# Fitting a helical minibinder to an Rrf2 family regulator

A surface that mixes charged and oily groups poses an awkward problem. Covering its hydrophobic parts can drive binding, but covering a charge strips away water that a binder must somehow replace. This site on a bacterial Rrf2 family transcriptional regulator presented just such a mixture, with phenylalanines lying among arginines, aspartates and exposed backbone.

Target sequence: MIRTHKKEQYALRAMLELAKKSGKGPTKISDIAAAQAIPIRFLEVILSQLKASGFVDSKRGFYGGYYLLRPPDQITVGDVLRFMQGDEDPAHRVSCMSKKECPFNCDCAFVPMWTKLNKAVFKIYDETSFQDLLNIERRRH

The starting binder, 66 residues long: MDLEDYRREYNKTSKKLHKQMEAAKASGGSEEEVEELKRQQDEAFEDYVEKRKAYLARQRAEEAAQ

Structure prediction before any mutation:
């Protein structure tokens, strides 16, 4: 029951494409969408949100598009996921339901288990940079 | 302070600065004003990266010592 919303999955894929193009100028949204198989309507929203994170910016004009503001080795998967999820309680990032929707106010016998699972999962995310992902992709070629 | 606290502080600062950048653009604010806000966002991110690096290094050292 590890929840990664489709929007969060698309955000990670968009970030990977931008990391791949890092240092090569802006990338058009249509090229990001095609390369990572992301529906363009989702991608528009995702990139707009990511601009507020300080990880991504855009440039207008014919040669414009989106680009990373940070080296890929300085941004982790955890950085992107925590930004996209907002200020949600860390104990409930990986859980059966959100605190607002839970009739037990997330104070039940399962909470210690969910807390432990969430900590273990985010340890992996926080230790995985986008440069690590690029290195993995290169080895597969 | 743990990594979640550092992340939360950075996210709050970054969102605030971005909102200020958007407001400056909408009111016809100068390019200089927007660039100063971007500089502050860059500085906040660099500070976060240093804190993350130190935190993760401490975690690894503690795990190795167990």
């Amino acid at each position: 029951m590890i929840r990664t919303h489709k929007k969060e999955q698309y955000a990670l894929r968009a970030m990977l494409e931008l990391a791949k193009k890092s240092g090569k100028g802006p990338t058009k949204i249509s090229d990001i969408a095609a390369a990572q198989a992301i529906p363009i309507r989702f991608l528009e929203v995702i990139l707009s949100q990511l601009k507020a994170s300080g990880f991504v910016d855009s440039k207008r004009g014919f040669y414009g598009g989106y680009y990373l503001l940070r080296p890929p080795d300085q941004i982790t998967v955890g950085d992107v996921l925590r930004f996209m999820q907002g200020d949600e309680d860390p104990a409930h990032r990986v859980s059966c339901m959100s605190k607002k929707e839970c009739p037990f106010n997330c104070d039940c016998a399962f909470v210690p288990m969910w807390t432990k699972l969430n900590k273990a999962v985010f340890k992996i995310y926080d230790e995985t940079s986008f440069q690590d992902l690029l290195n993995i992709e290169r080895r597969r070629h | 302070m743990d990594l979640e606290d550092y992340r939360r502080e950075y996210n709050k600062t970054s969102k605030k600065l971005h909102k200020q950048m958007e407001a400056a653009k909408a009111s016809g604010g100068s390019e200089e004003e927007v660039e100063e806000l971007k500089r502050q966002q860059d500085e906040a991110f660099e500070d976060y990266v240093e804190k993350r690096k130190a935190y993760l290094a401490r975690q690894r050292a503690e795990e190795a010592a167990q």

All structures and binding effects described here were computed, and none came from measurements.

The binder met the target with two helices. The first ran from the target's Pro90 and Arg82, past Phe83, to the stretch from Lys51 to Gly54. The second faced the target's Phe55, Arg70 and Gln74 and reached toward Lys123, and both touched its Asp79. Each candidate was made from the current lead, the best design up to that point, and compared with it.

## Val49→Thr

Let's talk about Val49→Thr, which left predicted binding about the same. Valine at this second-helix position only grazed the target's Gln74, and so did the similarly shaped threonine. The added hydroxyl apparently found nothing useful to do, and the starting design remained the current lead.

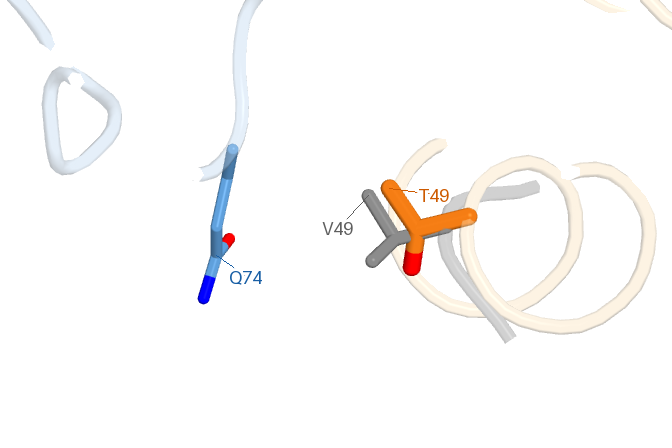
Val49→Thr is shown with the old side chain in gray, the new one in orange and the target's Gln74 in blue. The close-ups each come from a single predicted structure, whose polar contacts are dashed; some don't hold up in repeat predictions, and the text doesn't count them.

## Glu4→Trp/Ser14→Asn/His18→Leu

With Glu4→Trp/Ser14→Asn/His18→Leu, all on the first helix, modelled binding deteriorated. Trp4 exchanged salt bridges to the target's Arg82 and Arg93 for packing against those arginines, Pro90 and Phe122. The binder's Ser14 had hydrogen-bonded to the target backbone at Ala52, Ser53 and Gly54, but asparagine held only Ala52. Leu18 lost histidine's contact with the target's Lys51. These losses may have outweighed the new packing.

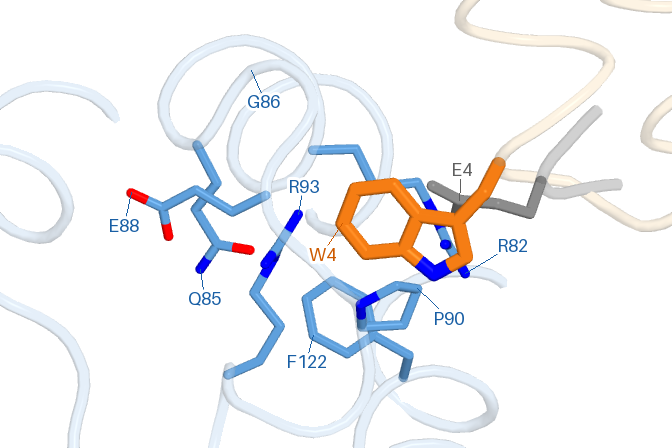
Glu4→Trp is shown with target residues including Arg82, Pro90, Arg93 and Phe122.

## His18→Ile

Next came His18→Ile, and the predicted call was sharply reduced binding. Histidine had rested against the target's Lys51 and Ala52, whereas the mutant could not be placed reliably on the target. A branched aliphatic side chain may be a poor substitute for a flat ring here, though there were no trustworthy new contacts to confirm that.

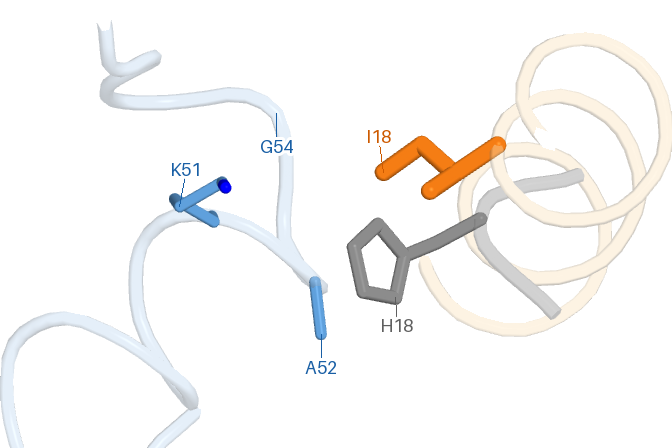
His18→Ile is shown beside the target's Lys51, Ala52 and Gly54.

## Glu4→Arg/His18→Ser/Glu63→Phe

Candidate Glu4→Arg/His18→Ser/Glu63→Phe showed a large loss in computed affinity. No dependable bound structure emerged. The mutations removed the ring at binder position 18, along with the salt bridges from Glu4 to the target's Arg82 and Arg93 and from Glu63 to its Lys123. Bringing another arginine near those arginines may also have caused repulsion.

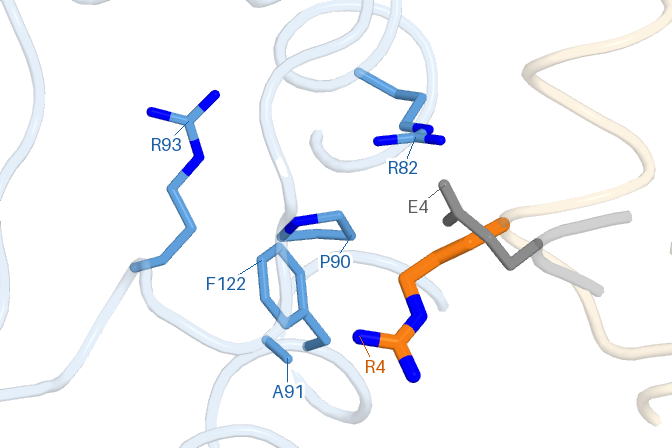
Glu4→Arg is shown near the target's Arg82, Pro90 and Arg93.

## His18→Tyr/Asp42→Ala/Glu50→Arg

Consider His18→Tyr/Asp42→Ala/Glu50→Arg, which helped predicted binding. Tyr18 kept an aromatic ring against the target's Lys51 and Ala52. On the binder's second helix, Ala42 gave up a salt bridge and merely brushed the target's Arg70, while position 50 had no lasting contact before or after. These contacts did not explain the gain. All three mutations were carried forward in the current lead.

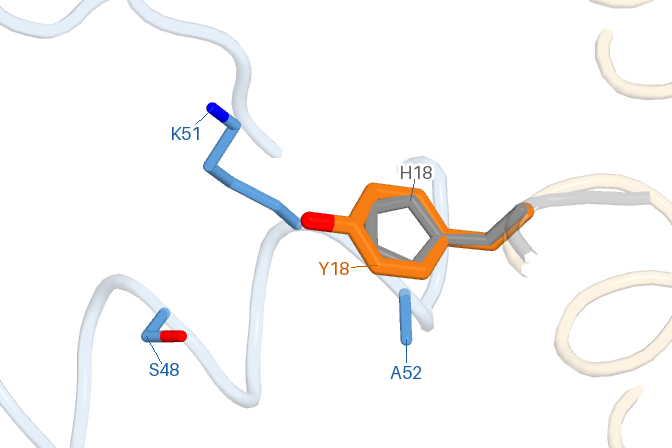
His18→Tyr is shown beside the target's Ser48, Lys51 and Ala52.

## Glu4→Phe

With Glu4→Phe, modelled binding improved relative to the current lead. Glutamate had formed salt bridges with the target's Arg82 and Arg93, whereas phenylalanine lay against its Pro90. The binder's Arg8 also picked up a contact with the target's Asp87.

Exposed salt bridges often contribute little, because water already accommodates both partners well. Laying an aromatic face over proline's nonpolar ring plausibly paid better. Phe4 joined the current lead.

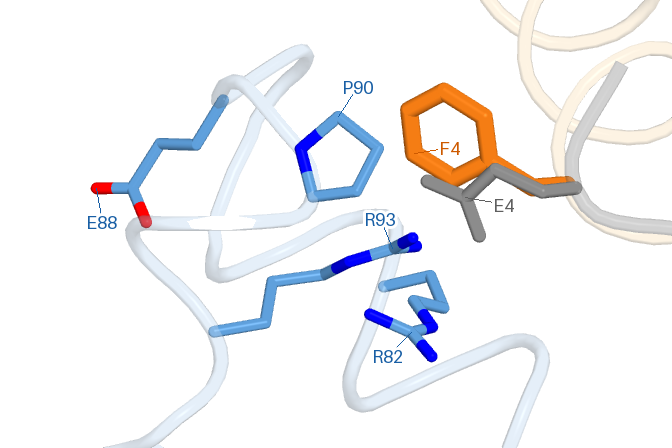
Glu4→Phe is shown among the target's Arg82, Glu88, Pro90 and Arg93.

## Asn11→Phe/Glu46→Gln/Leu56→Met

For Asn11→Phe/Glu46→Gln/Leu56→Met, the prediction was enhanced binding. Midway along the first helix, Asn11 had touched only the target's Phe83, but phenylalanine also reached its Phe55, Asp79 and Arg82. On the second helix, Gln46 made a new hydrogen bond to the target's Gln74, and Met56 extended leucine's contact with the target's Glu127 to include Asp126. The binder's Arg8 lost its recent contact.

Filling the space between the target's phenylalanines was an appealing explanation, but no mutation was tested separately. All three passed into the current lead.

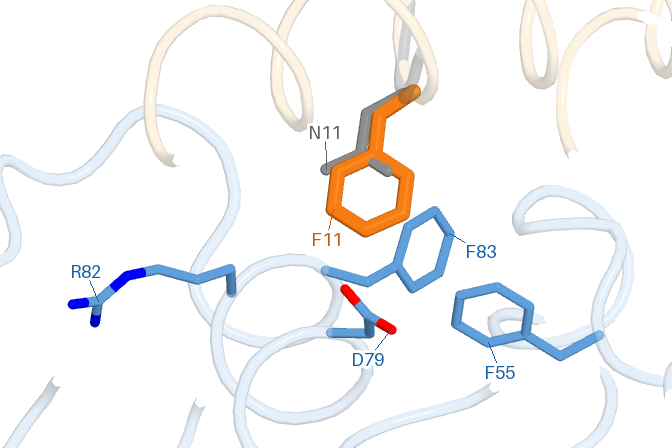
Asn11→Phe is shown with the target's Phe55, Asp79, Arg82 and Phe83.

## Leu3→Met/Ser14→Asp/Glu63→Arg

Candidate Leu3→Met/Ser14→Asp/Glu63→Arg produced a steep loss in predicted affinity. Met3 loosened leucine's contact with the target's Asp126. Asp14 pressed against the target's Ser53 and kept a backbone hydrogen bond only to Gly54, while Arg63 replaced a salt bridge to the target's Lys123 with a meeting of positive charges. Both that repulsion and a carboxylate close to backbone carbonyls could have been costly.

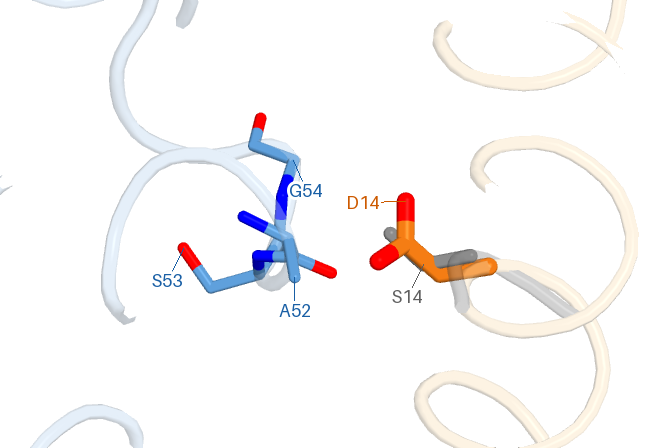
Ser14→Asp is shown against the target's Ala52, Ser53 and Gly54.

## Tyr18→Trp/Phe45→Leu/Met56→Glu

Now take Tyr18→Trp/Phe45→Leu/Met56→Glu, which badly hurt predicted binding. The complex was too uncertain for its contacts to be read. Trp18 enlarged the ring facing the target's Lys51 and Ala52, and Leu45 removed the ring that had covered its Phe55, Arg70 and Gln74. Glu56 put an acid where methionine had met the target's acidic Asp126 and Glu127. Any of these might have contributed.

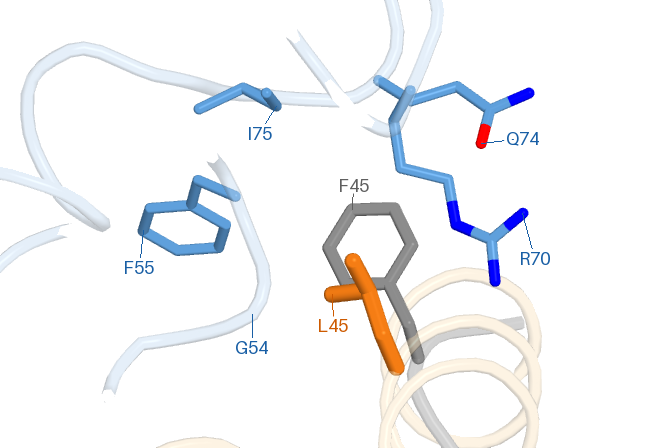
Phe45→Leu is shown with target residues including Phe55, Arg70 and Gln74.

## Phe4→Val/Tyr10→Gln/Phe45→Asp

With Phe4→Val/Tyr10→Gln/Phe45→Asp, computed binding deteriorated greatly. Val4 no longer reached the target's Pro90, and Gln10 lost tyrosine's hydrogen bond to the target backbone at Ser53. Asp45 formed a salt bridge with the target's Arg70 but let go of Phe55 and Gln74. The binder shifted, losing packing at its own Leu3 and Arg7. A new charge pair seemingly could not replace so much aromatic surface.

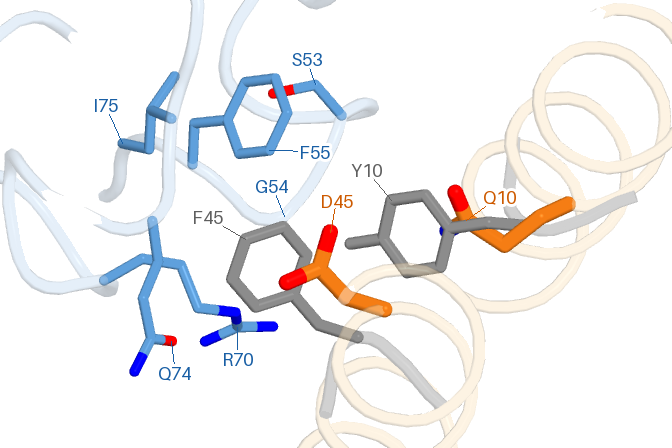
Phe45→Asp and Tyr10→Gln are shown near the target's Ser53, Phe55, Arg70 and Gln74.

## Phe45→Trp/Arg52→Pro/Gln59→Tyr

The predicted call on Phe45→Trp/Arg52→Pro/Gln59→Tyr was much weaker binding. Trp45 kept phenylalanine's partners and added the target's Ile75 and a hydrogen bond to Gln74, while Tyr59 just reached the target's Lys123. The binder's Arg52 had hydrogen-bonded to the backbone of target Gln74, leaned on Thr76 and paired with Asp79. Proline did none of this and tends to disrupt helices, making it the likeliest cause.

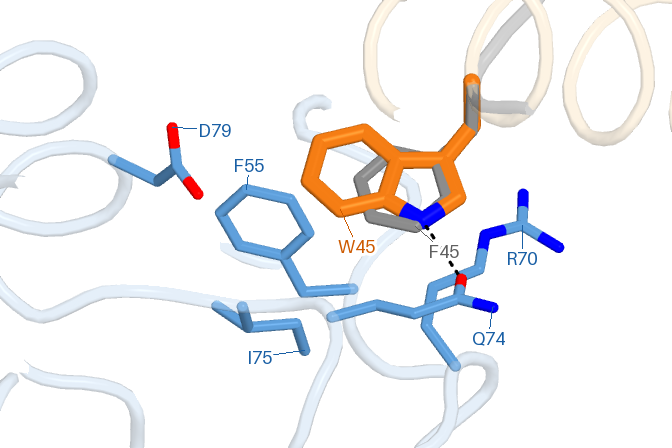
Phe45→Trp is shown among the target's Phe55, Arg70, Gln74, Ile75 and Asp79.

## Phe4→Met/Ser14→Leu/Gln46→Leu

Candidate Phe4→Met/Ser14→Leu/Gln46→Leu registered a loss in modelled affinity. Met4 touched the target's Arg82 but missed Pro90. Leu14 rested on the target's Ser53 and Gly54 without serine's hydrogen bonds, and Leu46 lost the bond to its Gln74. The leucines appeared to bury too little to make up for what the candidate surrendered.

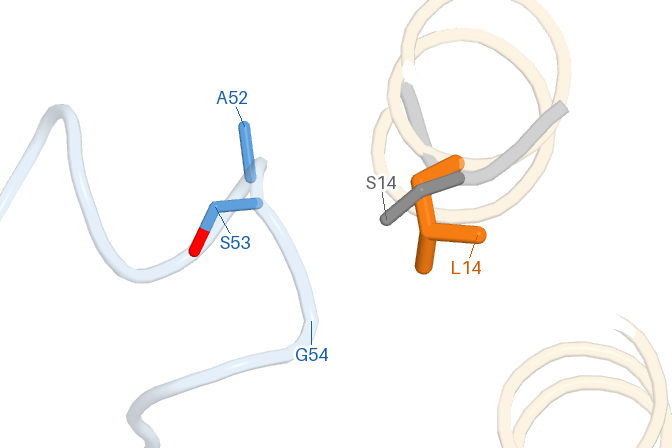
Ser14→Leu is shown beside the target's Ala52, Ser53 and Gly54.

## Ser14→Ala/Lys38→Ala/Glu63→His

Let's turn to Ser14→Ala/Lys38→Ala/Glu63→His, which hardly changed predicted binding. Ala14 gave up serine's bonds to the target backbone, Ala38 lost a faint contact with the target's Asp57, and His63 lost the salt bridge to its Lys123. Those interactions may have been dispensable, or offset by new contacts from the binder's Tyr10 and Gln41 to the target's Phe55 and Arg70, respectively. The current lead was retained.

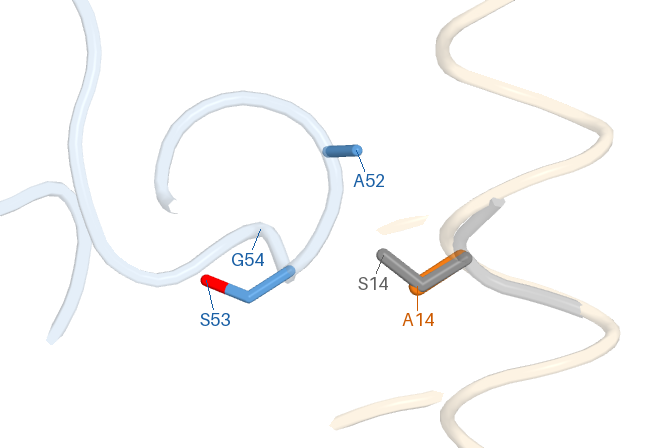
Ser14→Ala is shown with the target's Ala52, Ser53 and Gly54.

## Leu3→Pro/Tyr10→Ala/Lys38→Arg

With Leu3→Pro/Tyr10→Ala/Lys38→Arg, predicted binding declined. Pro3 met the target's Arg82 instead of Asp126, and Ala10 touched the target's Phe83 instead of bonding to Ser53. Arg38 gained a salt bridge to the target's Asp57 and contact with Leu69. However, the binder moved on the surface, and its Arg7 parted from the target's Asp79. That rearrangement probably cost more than the new contacts returned.

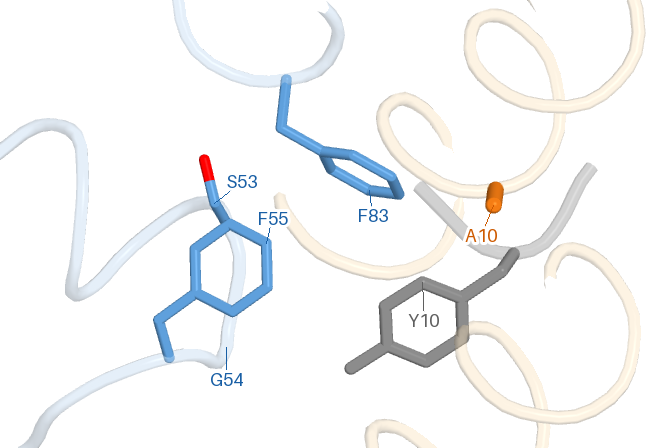
Tyr10→Ala is shown near the target's Ser53, Gly54, Phe55 and Phe83.

## Tyr18→His/Lys19→Ala/Glu35→Gln

For Tyr18→His/Lys19→Ala/Glu35→Gln, the prediction was essentially unchanged binding. Histidine sat against the target's Lys51 and Ala52 as tyrosine had, and binder positions 19 and 35 made no persistent contact in either form. Either ring therefore seemed adequate, a reason not to credit the earlier gain to Tyr18 alone. These mutations were not kept.

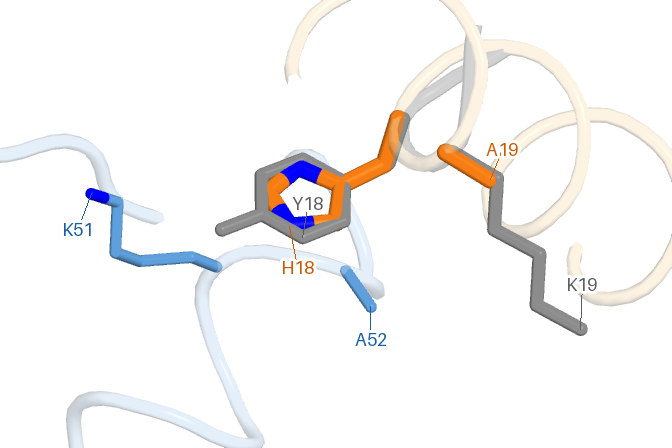
Tyr18→His and Lys19→Ala are shown with the target's Lys51 and Ala52.

## Ser14→Thr

Candidate Ser14→Thr showed no real change in computed affinity and was not adopted. Of serine's hydrogen bonds, threonine kept the one to the target's Ala52, and it nestled against Ser53. Taken with the alanine candidate, this suggested that small size mattered more here than a full set of hydrogen bonds.

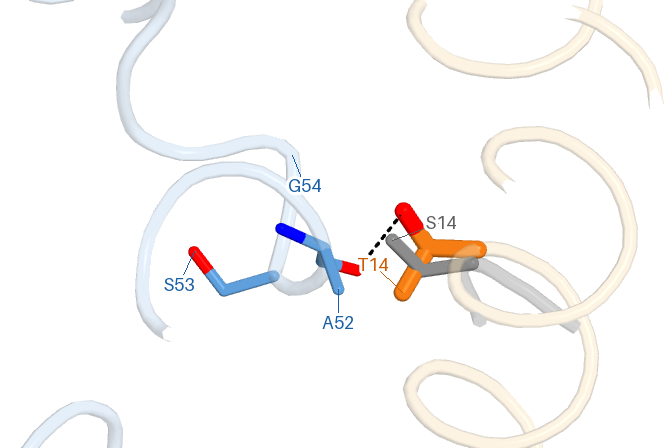
Ser14→Thr is shown next to the target's Ala52, Ser53 and Gly54.

## Phe45→Trp

Consider Phe45→Trp on its own, which made little difference to predicted binding. The larger ring again added the target's Ile75 and a hydrogen bond to Gln74, yet did not displace the current lead. Because tryptophan was tolerated, the earlier large loss more probably came from its companion mutations, especially Arg52→Pro.

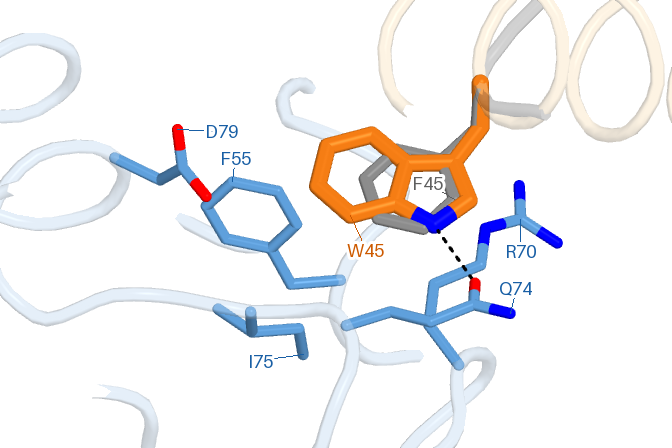
Phe45→Trp is shown facing the target's Phe55, Arg70, Gln74 and Ile75.

## Arg7→Pro

With Arg7→Pro, modelled binding weakened. Arginine had stretched from the first helix across the target's Gly78, Asp79 and Arg82, forming salt bridges with Asp79 and Asp126. Proline kept only the Arg82 contact, and the binder's Leu3 also slipped off the target's Asp126. Lost charge pairing, helix strain or both could have been responsible.

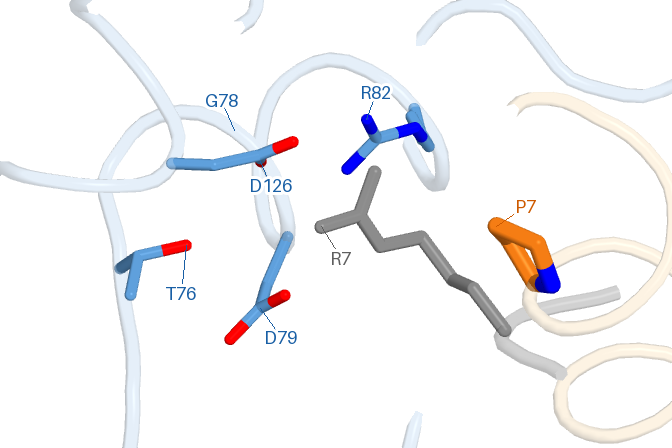
Arg7→Pro is shown among the target's Thr76, Gly78, Asp79, Arg82 and Asp126.

## Phe11→Glu/Tyr18→Trp/Ala42→Asp

The predicted call on Phe11→Glu/Tyr18→Trp/Ala42→Asp was greatly reduced binding. Glu11 hydrogen-bonded to the backbone of the target's Phe83 but lost Phe55 and Asp79. Trp18 lost the target's Lys51, while Asp42 restored the original salt bridge to its Arg70. A negative charge in a partly hydrophobic spot near an aspartate was a plausible liability, as was tryptophan's bulk.

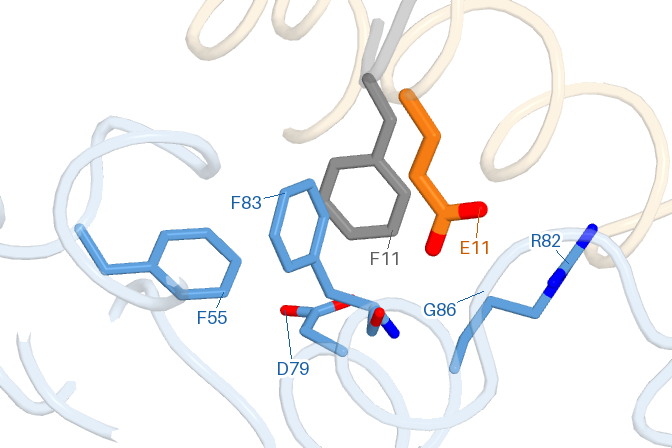
Phe11→Glu is shown with target residues including Phe55, Asp79, Arg82 and Phe83.

## The resulting design

The best design was Glu4→Phe/Asn11→Phe/His18→Tyr/Asp42→Ala/Glu46→Gln/Glu50→Arg/Leu56→Met. It was predicted to bind far better than the starting design, with a confidently modelled interface.

Final sequence: MDLFDYRREYFKTSKKLYKQMEAAKASGGSEEEVEELKRQQAEAFQDYVRKRKAYMARQRAEEAAQ

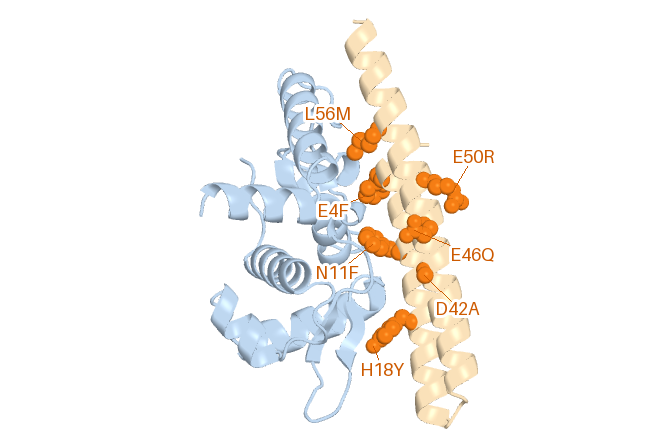
The whole final complex is shown with the target in pale blue, the binder in pale orange and the mutated side chains as orange spheres.

## What this target wants from a binder

The predictions favored aromatic rings along the binding face: Phe4 on the target's Pro90, Phe11 between its Phe55 and Phe83, histidine or tyrosine at binder position 18 against the target's Lys51 and Ala52, and phenylalanine or tryptophan at 45 over its Phe55, Arg70 and Gln74. Only Phe4 was shown to bring a predicted gain by itself.

They also favored keeping the binder's Arg7, Tyr48 and Arg52 around the target's Asp79, although Tyr48 was never varied. The binder's Tyr10 appeared worth preserving, since both candidates without it shifted on the surface. Position 14 accepted a small serine, alanine or threonine beside the target backbone. Gln46 and Met56 added contacts, but their separate value remained unknown.

The predictions argued against proline in the contacting helices, isoleucine at binder position 18 and, more tentatively because they came in combinations, larger residues at 14, acids in place of the aromatic rings, and like charges facing each other. Overall, they favored well-fitted rings around arginines paired with the target's Asp79, with the outlying salt bridges more readily given up.